# Nanobody mutations against Enhancer of rudimentary homolog

The target is Enhancer of rudimentary homolog from Mesangiospermae.

Target sequence: MTRRNPSPPSPSLPHFSSSSLKVSATNDSLSSSLNMANRHTIILMQTSQNRSTRTFMDYDSISQAMDGICGLYERKLKDLNPANQNITYDIADLYNFIDGLADMSALVYEHSIQAYLPYDRQWIKQRTLQHLRRMAH

Starting nanobody, numbered sequentially along the chain: DVQLQASGGGSVQAGGSLRLSCVASQNDLGNYIFGWYRQVPGSQRERVALIAADRLFYAGSVEGRFTISRDNAKNSIYLQMNNLKPEDSAVYYCRAIYPGAYWGQGTQVTVSS

In silico complex, binder last:
Amino acid sequence: MTRRNPSPPSPSLPHFSSSSLKVSATNDSLSSSLNMANRHTIILMQTSQNRSTRTFMDYDSISQAMDGICGLYERKLKDLNPANQNITYDIADLYNFIDGLADMSALVYEHSIQAYLPYDRQWIKQRTLQHLRRMAH
Amino acid sequence: DVQLQASGGGSVQAGGSLRLSCVASQNDLGNYIFGWYRQVPGSQRERVALIAADRLFYAGSVEGRFTISRDNAKNSIYLQMNNLKPEDSAVYYCRAIYPGAYWGQGTQVTVSS
Repeated sequence: MTRRNPSPPSPSLPHFSSSSLKVSATNDSLSSSLNMANRHTIILMQTSQNRSTRTFMDYDSISQAMDGICGLYERKLKDLNPANQNITYDIADLYNFIDGLADMSALVYEHSIQAYLPYDRQWIKQRTLQHLRRMAH
Repeated sequence: DVQLQASGGGSVQAGGSLRLSCVASQNDLGNYIFGWYRQVPGSQRERVALIAADRLFYAGSVEGRFTISRDNAKNSIYLQMNNLKPEDSAVYYCRAIYPGAYWGQGTQVTVSS
């Protein structure tokens, strides 16, 4: 019997104003400036009510996974406005995109227990905010 | 470096079953994440199934029909494909995903109606 919590400890999520954070990205702005943490991360998602849209993506780190999720939204924005080279959005727009997915969750490898821990949509939203704030520097 | 050898493809009528095998060159499969992928000529390669530790994941189009499994004693990863449909026809690839990314050679699956 495992004692590991399927929902990771994130009960003290920061309550930053999401409307005060603006993100600017180009078509090429997917780089991460951090070393890989080697916490392999799997994103599980269903993009629409059609179950055939269920899929998975994997990344070498949490940071790369968050970059990938932001990239999905940025790709959607580019498709909607292909003439605009500078895509901007606030965190509330990203959160609405994430909340609009029919299903979303993550599995993150935890080295100390040699197992994957599950994380929900709320955890993903918090981590994308952290990721975008690091990029704003 | 992991070498992967996929086999078990072939021709089958709709409603039939096939079992794909992927044999790895190294003995320690328990630390790796493996996936099965498929590709129809002219299309992007699509994700089919993933095995990560004790967790199993499937694309929605194959859920309930396909089963991924691992046999560490035989250094093998399997894809049991049941109730096959013509749209399942593709070249199937196995892939070691983590801690390193390695692809196997493809095996053709053809489902006729």

All structures and outcomes here are computed predictions, with no experimental check behind them.

## CDR2 and the CDR3 contact with target His40

Step 1 puts tryptophan in place of the binder's Phe57, which rests on target Leu44, and histidine in place of Tyr98, which lies against target His40. The design ranks worse than the start. No reliable pose emerges. The larger ring may not fit beside Leu44, but either mutation could be responsible.

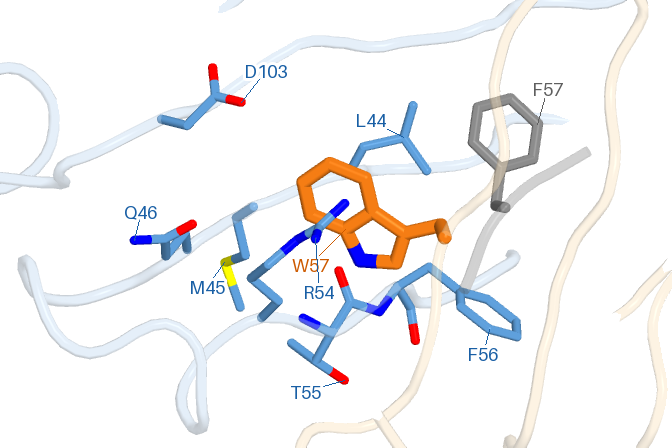
Tryptophan in place of Phe57 near target Leu44 and Phe56, with the old side chain gray, the new one orange and target residues blue. The close-ups each come from a single predicted structure, whose polar contacts are dashed; only those that persist from model to model count as bonds in the text.

Step 2 again has histidine in place of Tyr98, now with phenylalanine in place of CDR2's Arg55, which grazes target Leu107 and Pro118. The ranking is essentially unchanged. Phe55 meets target Leu44, while His98 lies against target Tyr109 and hydrogen-bonds to it. The new contacts seem only to offset what is given up.

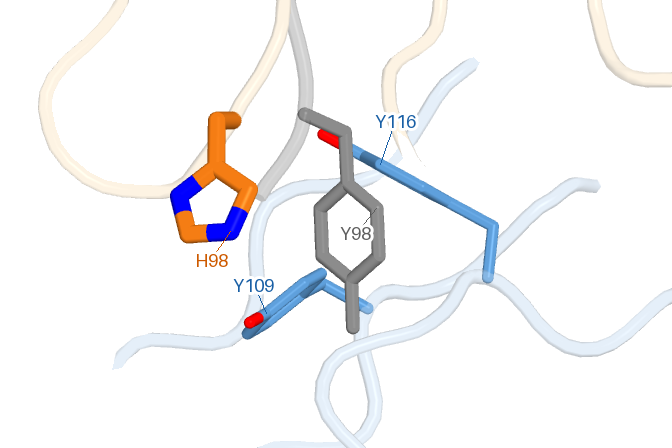
Histidine in place of Tyr98, with target Tyr109 and Tyr116.

Step 3 combines histidine in place of Tyr98 with tryptophan in place of CDR2's Leu50, which sits on target Ile42 and Phe56. The predicted effect is negative, and the binder's placement becomes uncertain. Since His98 is tolerated in step 2, crowding by tryptophan is the likelier cause.

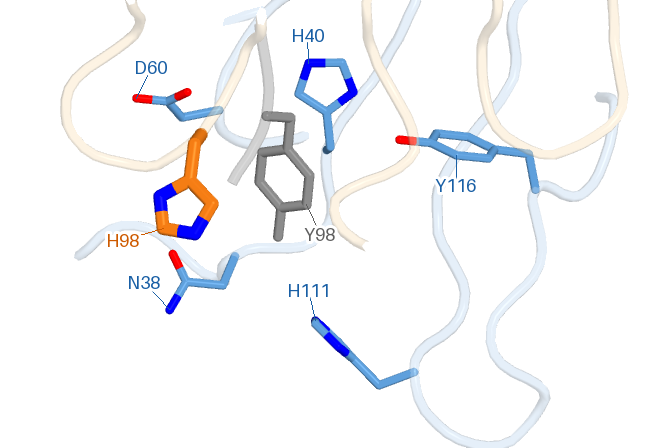
Histidine in place of Tyr98, overlaid on the earlier pose near target His40 and Tyr116.

Step 4 tries asparagine in place of CDR2's Ala52, which has no lasting target contact, and arginine in place of Tyr98, the neighbor of target His40. This pair ranks lower. With no dependable pose, there are no contacts to explain why.

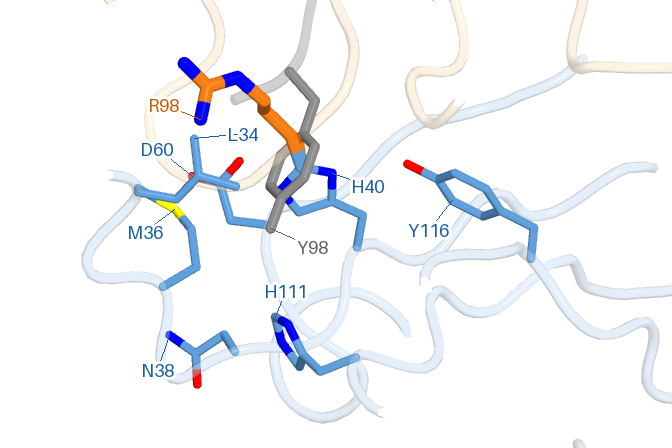
Arginine in place of Tyr98, with target Asn38, His40 and Asp60.

Step 5 changes CDR3 twice: serine in place of Arg95, which brushes target Asp58, and alanine in place of Tyr98, beside target His40. The mutations are predicted to diminish binding. The complex has no well-defined arrangement, perhaps because it loses both a ring and a positive charge near an acid. The start remains the best design so far.

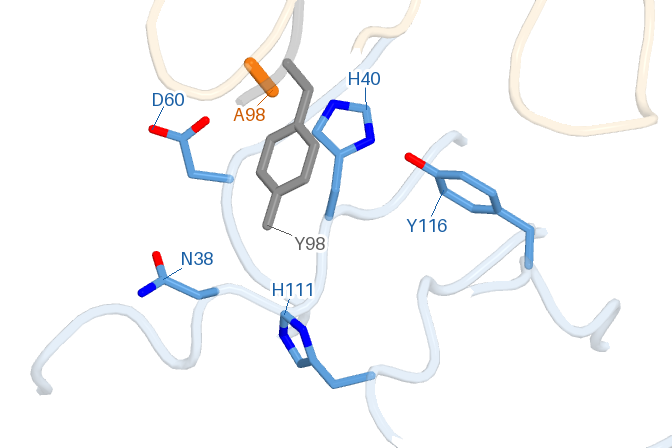
Alanine in place of Tyr98, overlaid on the earlier pose near target His40 and Asp60.

## The target's strands around Leu44 and Tyr116

Step 6 puts leucine in place of the binder's Phe57, on target Leu44, and glycine in place of CDR3's Pro99, which has no stable target contact. The design ranks far higher and becomes the best design so far, so both mutations carry forward.

The pose shifts, and Leu57 now reaches target Ile42, Leu44, Phe56 and Leu107. Target Tyr116 loses the binder's Ile33 but gains Ala53 and Arg55, the latter also hydrogen-bonding to its backbone. A branched side chain probably nestles among these hydrophobic strand residues more easily than a flat ring. Gly99 makes no steady contact, though it could contribute by freeing the loop.

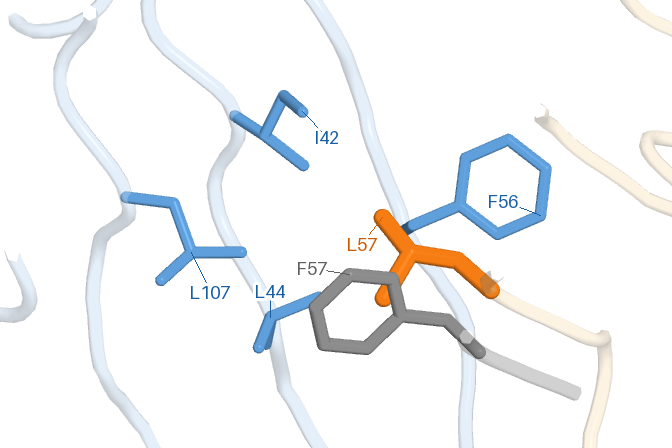
Leucine in place of Phe57, with target Ile42, Leu44, Phe56 and Leu107.

Step 7 has phenylalanine in place of the binder's Leu57, in that hydrophobic cluster, and serine in place of Gly100, a CDR3 residue without lasting target contact. Binding is predicted to be much weaker. Phe57 touches target Leu44 and Arg54 instead of the full cluster, and Ser100 finds no partner. As the pose moves, the binder's Ala52 and Ala53 leave target Tyr116 and Ile33 returns to it. The ring seems to undo the fit of CDR2.

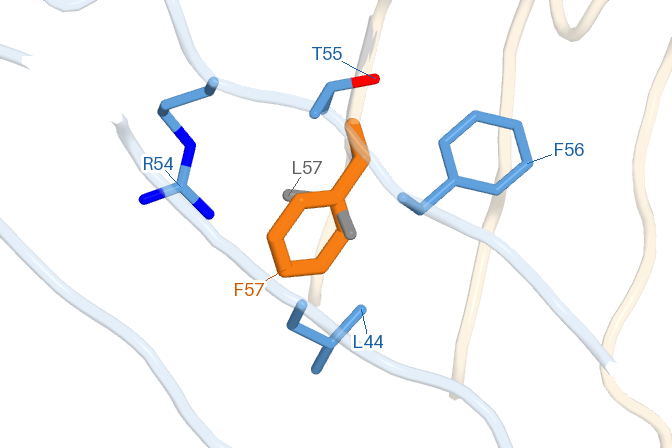
Phenylalanine in place of Leu57, with target Leu44, Arg54 and Phe56.

Step 8 pairs phenylalanine in place of Leu57 with proline in place of CDR1's Ile33, which leans on target His40. The result ranks far below the best design so far. No trustworthy pose forms. Phe57 is shared with step 7, making it the stronger suspect.

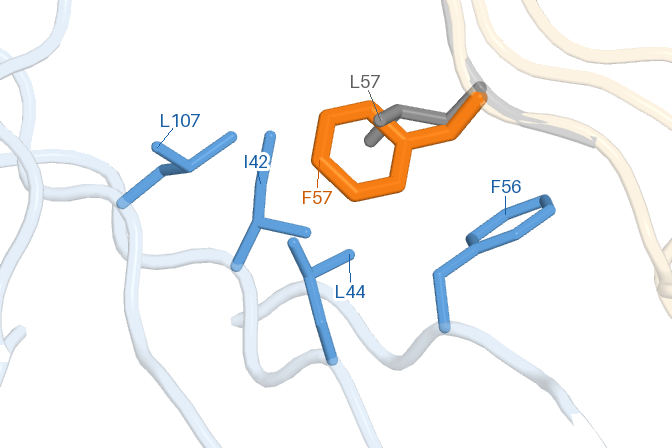
Phenylalanine in place of Leu57, overlaid on the earlier pose among target Ile42, Leu44, Phe56 and Leu107.

Step 9 introduces phenylalanine in place of the binder's Ala52, now against target Tyr116, and serine in place of CDR3's Ile97, in light contact with target Asp58. The predicted effect is strongly negative. The binder has no settled position, plausibly because a ring cannot fit where a methyl group meets Tyr116.

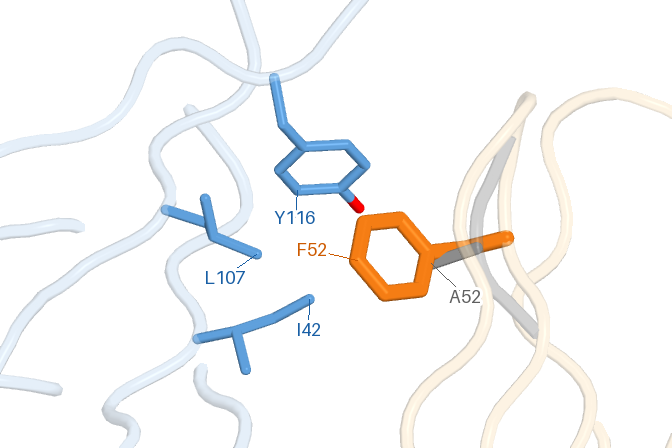
Phenylalanine in place of Ala52, overlaid on the earlier pose near target Ile42, Leu107 and Tyr116.

## CDR2 beside target Phe56, and neighboring contacts

Step 10 puts phenylalanine in place of the binder's Leu50, on target Ile42 and Phe56, and leucine in place of Arg55, which contacts target Leu107 and Tyr116 and hydrogen-bonds to the latter's backbone. It ranks worse. In a different pose, Phe50 keeps only Phe56 and Leu55 has no steady partner. Both the extra bulk and the lost hydrogen bond may matter.

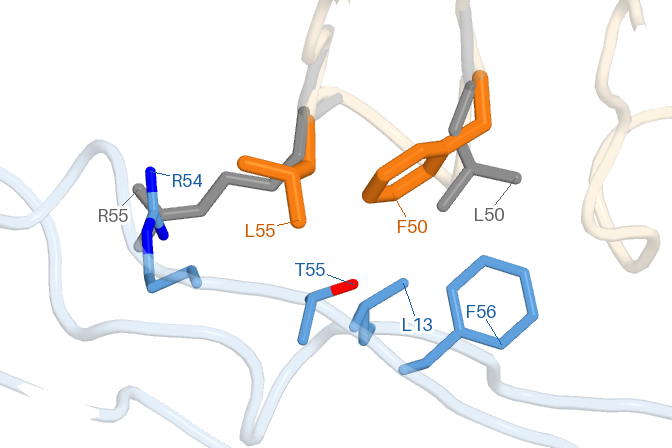
Leucine in place of Arg55 and phenylalanine in place of Leu50, with target Leu13, Arg54, Thr55 and Phe56.

Step 11 tries methionine in place of Leu50, on target Ile42 and Phe56, and serine in place of the binder's Ala53, which rests on target Tyr109 and Tyr116. The pair is predicted to diminish binding sharply. Met50 keeps leucine's partners and adds target Asp58, but the pose shifts and the binder's Leu57 loses target Leu107. Ser53 only skims target Gln114, Ala115 and Tyr116, suggesting that a hydroxyl suits this aromatic spot poorly.

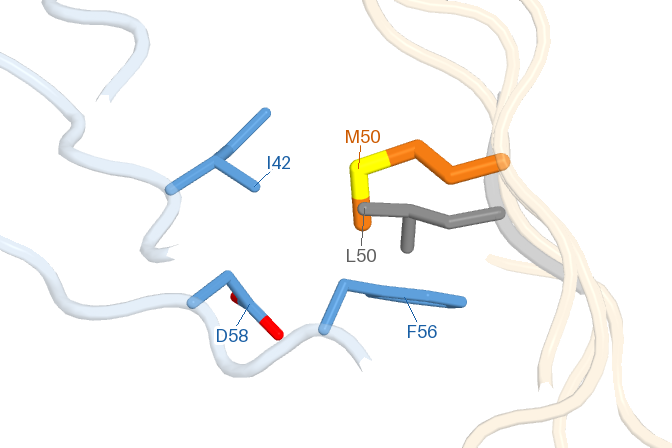
Methionine in place of Leu50, with target Ile42, Phe56 and Asp58.

Step 12 has valine in place of the binder's Ile33, on target His40, and methionine in place of CDR2's Ala59, which grazes target Arg54 and Phe56. The design ranks much lower. Val33 keeps His40 and adds target Tyr116, while Met59 makes the same faint contacts as alanine. These contacts do not account for the drop.

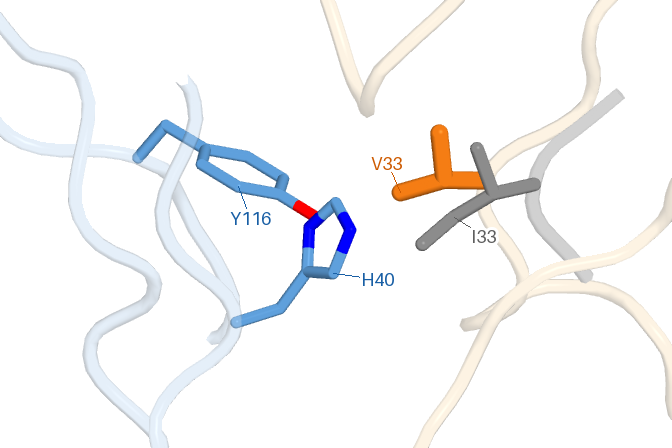
Valine in place of Ile33, with target His40 and Tyr116.

Step 13 revisits methionine in place of Leu50, on target Ile42 and Phe56, with aspartate in place of Ala59, near target Arg54 and Phe56. The predicted effect is about neutral, so the step 6 design stays. Met50 behaves as in step 11, Leu57 again loses target Leu107, and Asp59 hydrogen-bonds to target Thr55. The comparison points to Ser53 as the main problem in step 11, unless Asp59 is offsetting a cost of methionine.

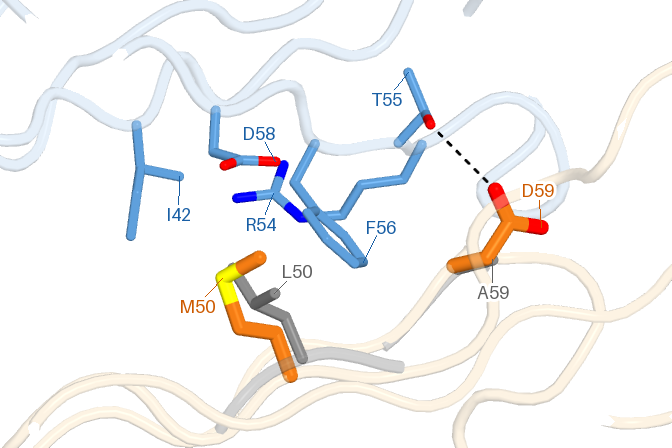
Methionine in place of Leu50 and aspartate in place of Ala59, with target Ile42, Thr55, Phe56 and Asp58.

## CDR1 and CDR3 at target His40 and Asp58

Step 14 combines proline in place of the binder's Ile33, on target His40, with serine in place of Ile97, which brushes target Asp58. The design ranks better and becomes the best design so far, keeping both mutations. Pro33 preserves the His40 contact and Ser97 hydrogen-bonds to Asp58, although the binder's Leu57 loses target Phe56. A hydroxyl is probably a better neighbor for a carboxylate than a hydrocarbon is, but the two mutations' shares cannot be separated. Their success together further implicates the phenylalanines in steps 8 and 9.

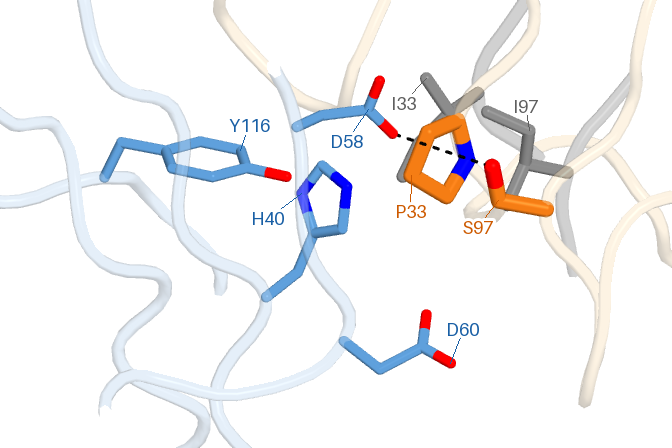
Proline in place of Ile33 and serine in place of Ile97, with target His40, Asp58, Asp60 and Tyr116.

Step 15 puts aspartate in place of the binder's Pro33, on target His40, and asparagine in place of Arg95, which now forms a salt bridge with target Asp58. It is predicted to bind far more weakly. No credible pose remains. Removing a positive charge and adding a negative one near Asp58 is a likely reason.

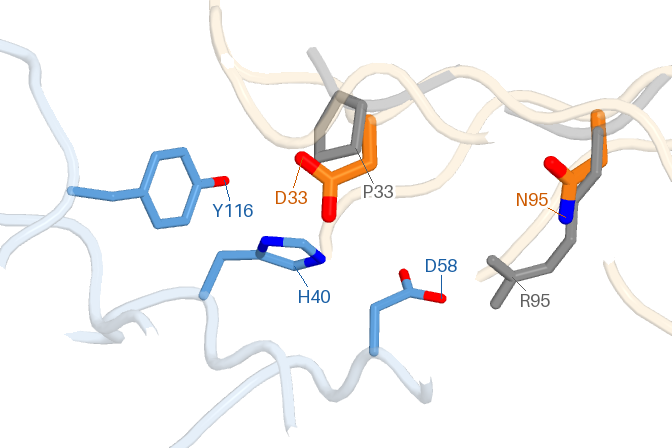
Aspartate in place of Pro33 and asparagine in place of Arg95, overlaid on the earlier pose near target His40, Asp58 and Tyr116.

## What the predictions favor

The best design overall comes from step 14. It carries Pro33, Leu57, Ser97 and Gly99, ranks far above the start and has a confidently predicted interface.

Final nanobody: DVQLQASGGGSVQAGGSLRLSCVASQNDLGNYPFGWYRQVPGSQRERVALIAADRLLYAGSVEGRFTISRDNAKNSIYLQMNNLKPEDSAVYYCRASYGGAYWGQGTQVTVSS

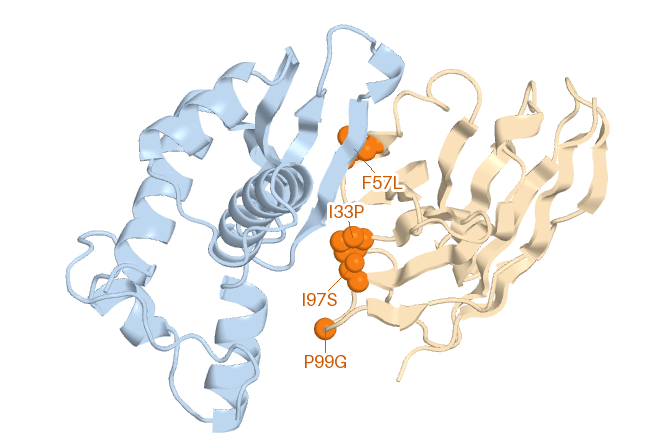
The final complex, with the target pale blue, the binder pale orange and side chains that differ from the start as orange spheres.

On the target's hydrophobic patch of Ile42, Leu44, Phe56 and Leu107, the predictions favor medium aliphatic side chains, with leucine at binder positions 50 and 57. Around target Tyr116 they favor small alanines at 52 and 53, with Asp54 and Arg55 hydrogen-bonding to the target backbone. Target Asp58 suits a positive charge and a small hydroxyl, supplied by the binder's Arg95 and Ser97, while Pro33 covers target His40.

The framework contributes too, though these positions are never varied. The binder's Arg47 and Gly60 hydrogen-bond to the backbones of target Phe56 and Arg54, respectively, and Glu63 forms a salt bridge with target Arg51.

Because every mutation is tested with a partner, the cautions are inferences. The predictions argue against aromatic rings at binder positions 50, 52 and 57, polar side chains at 52 and 53, an acid at 33, and giving up Arg95 or the hydrogen bond from Arg55.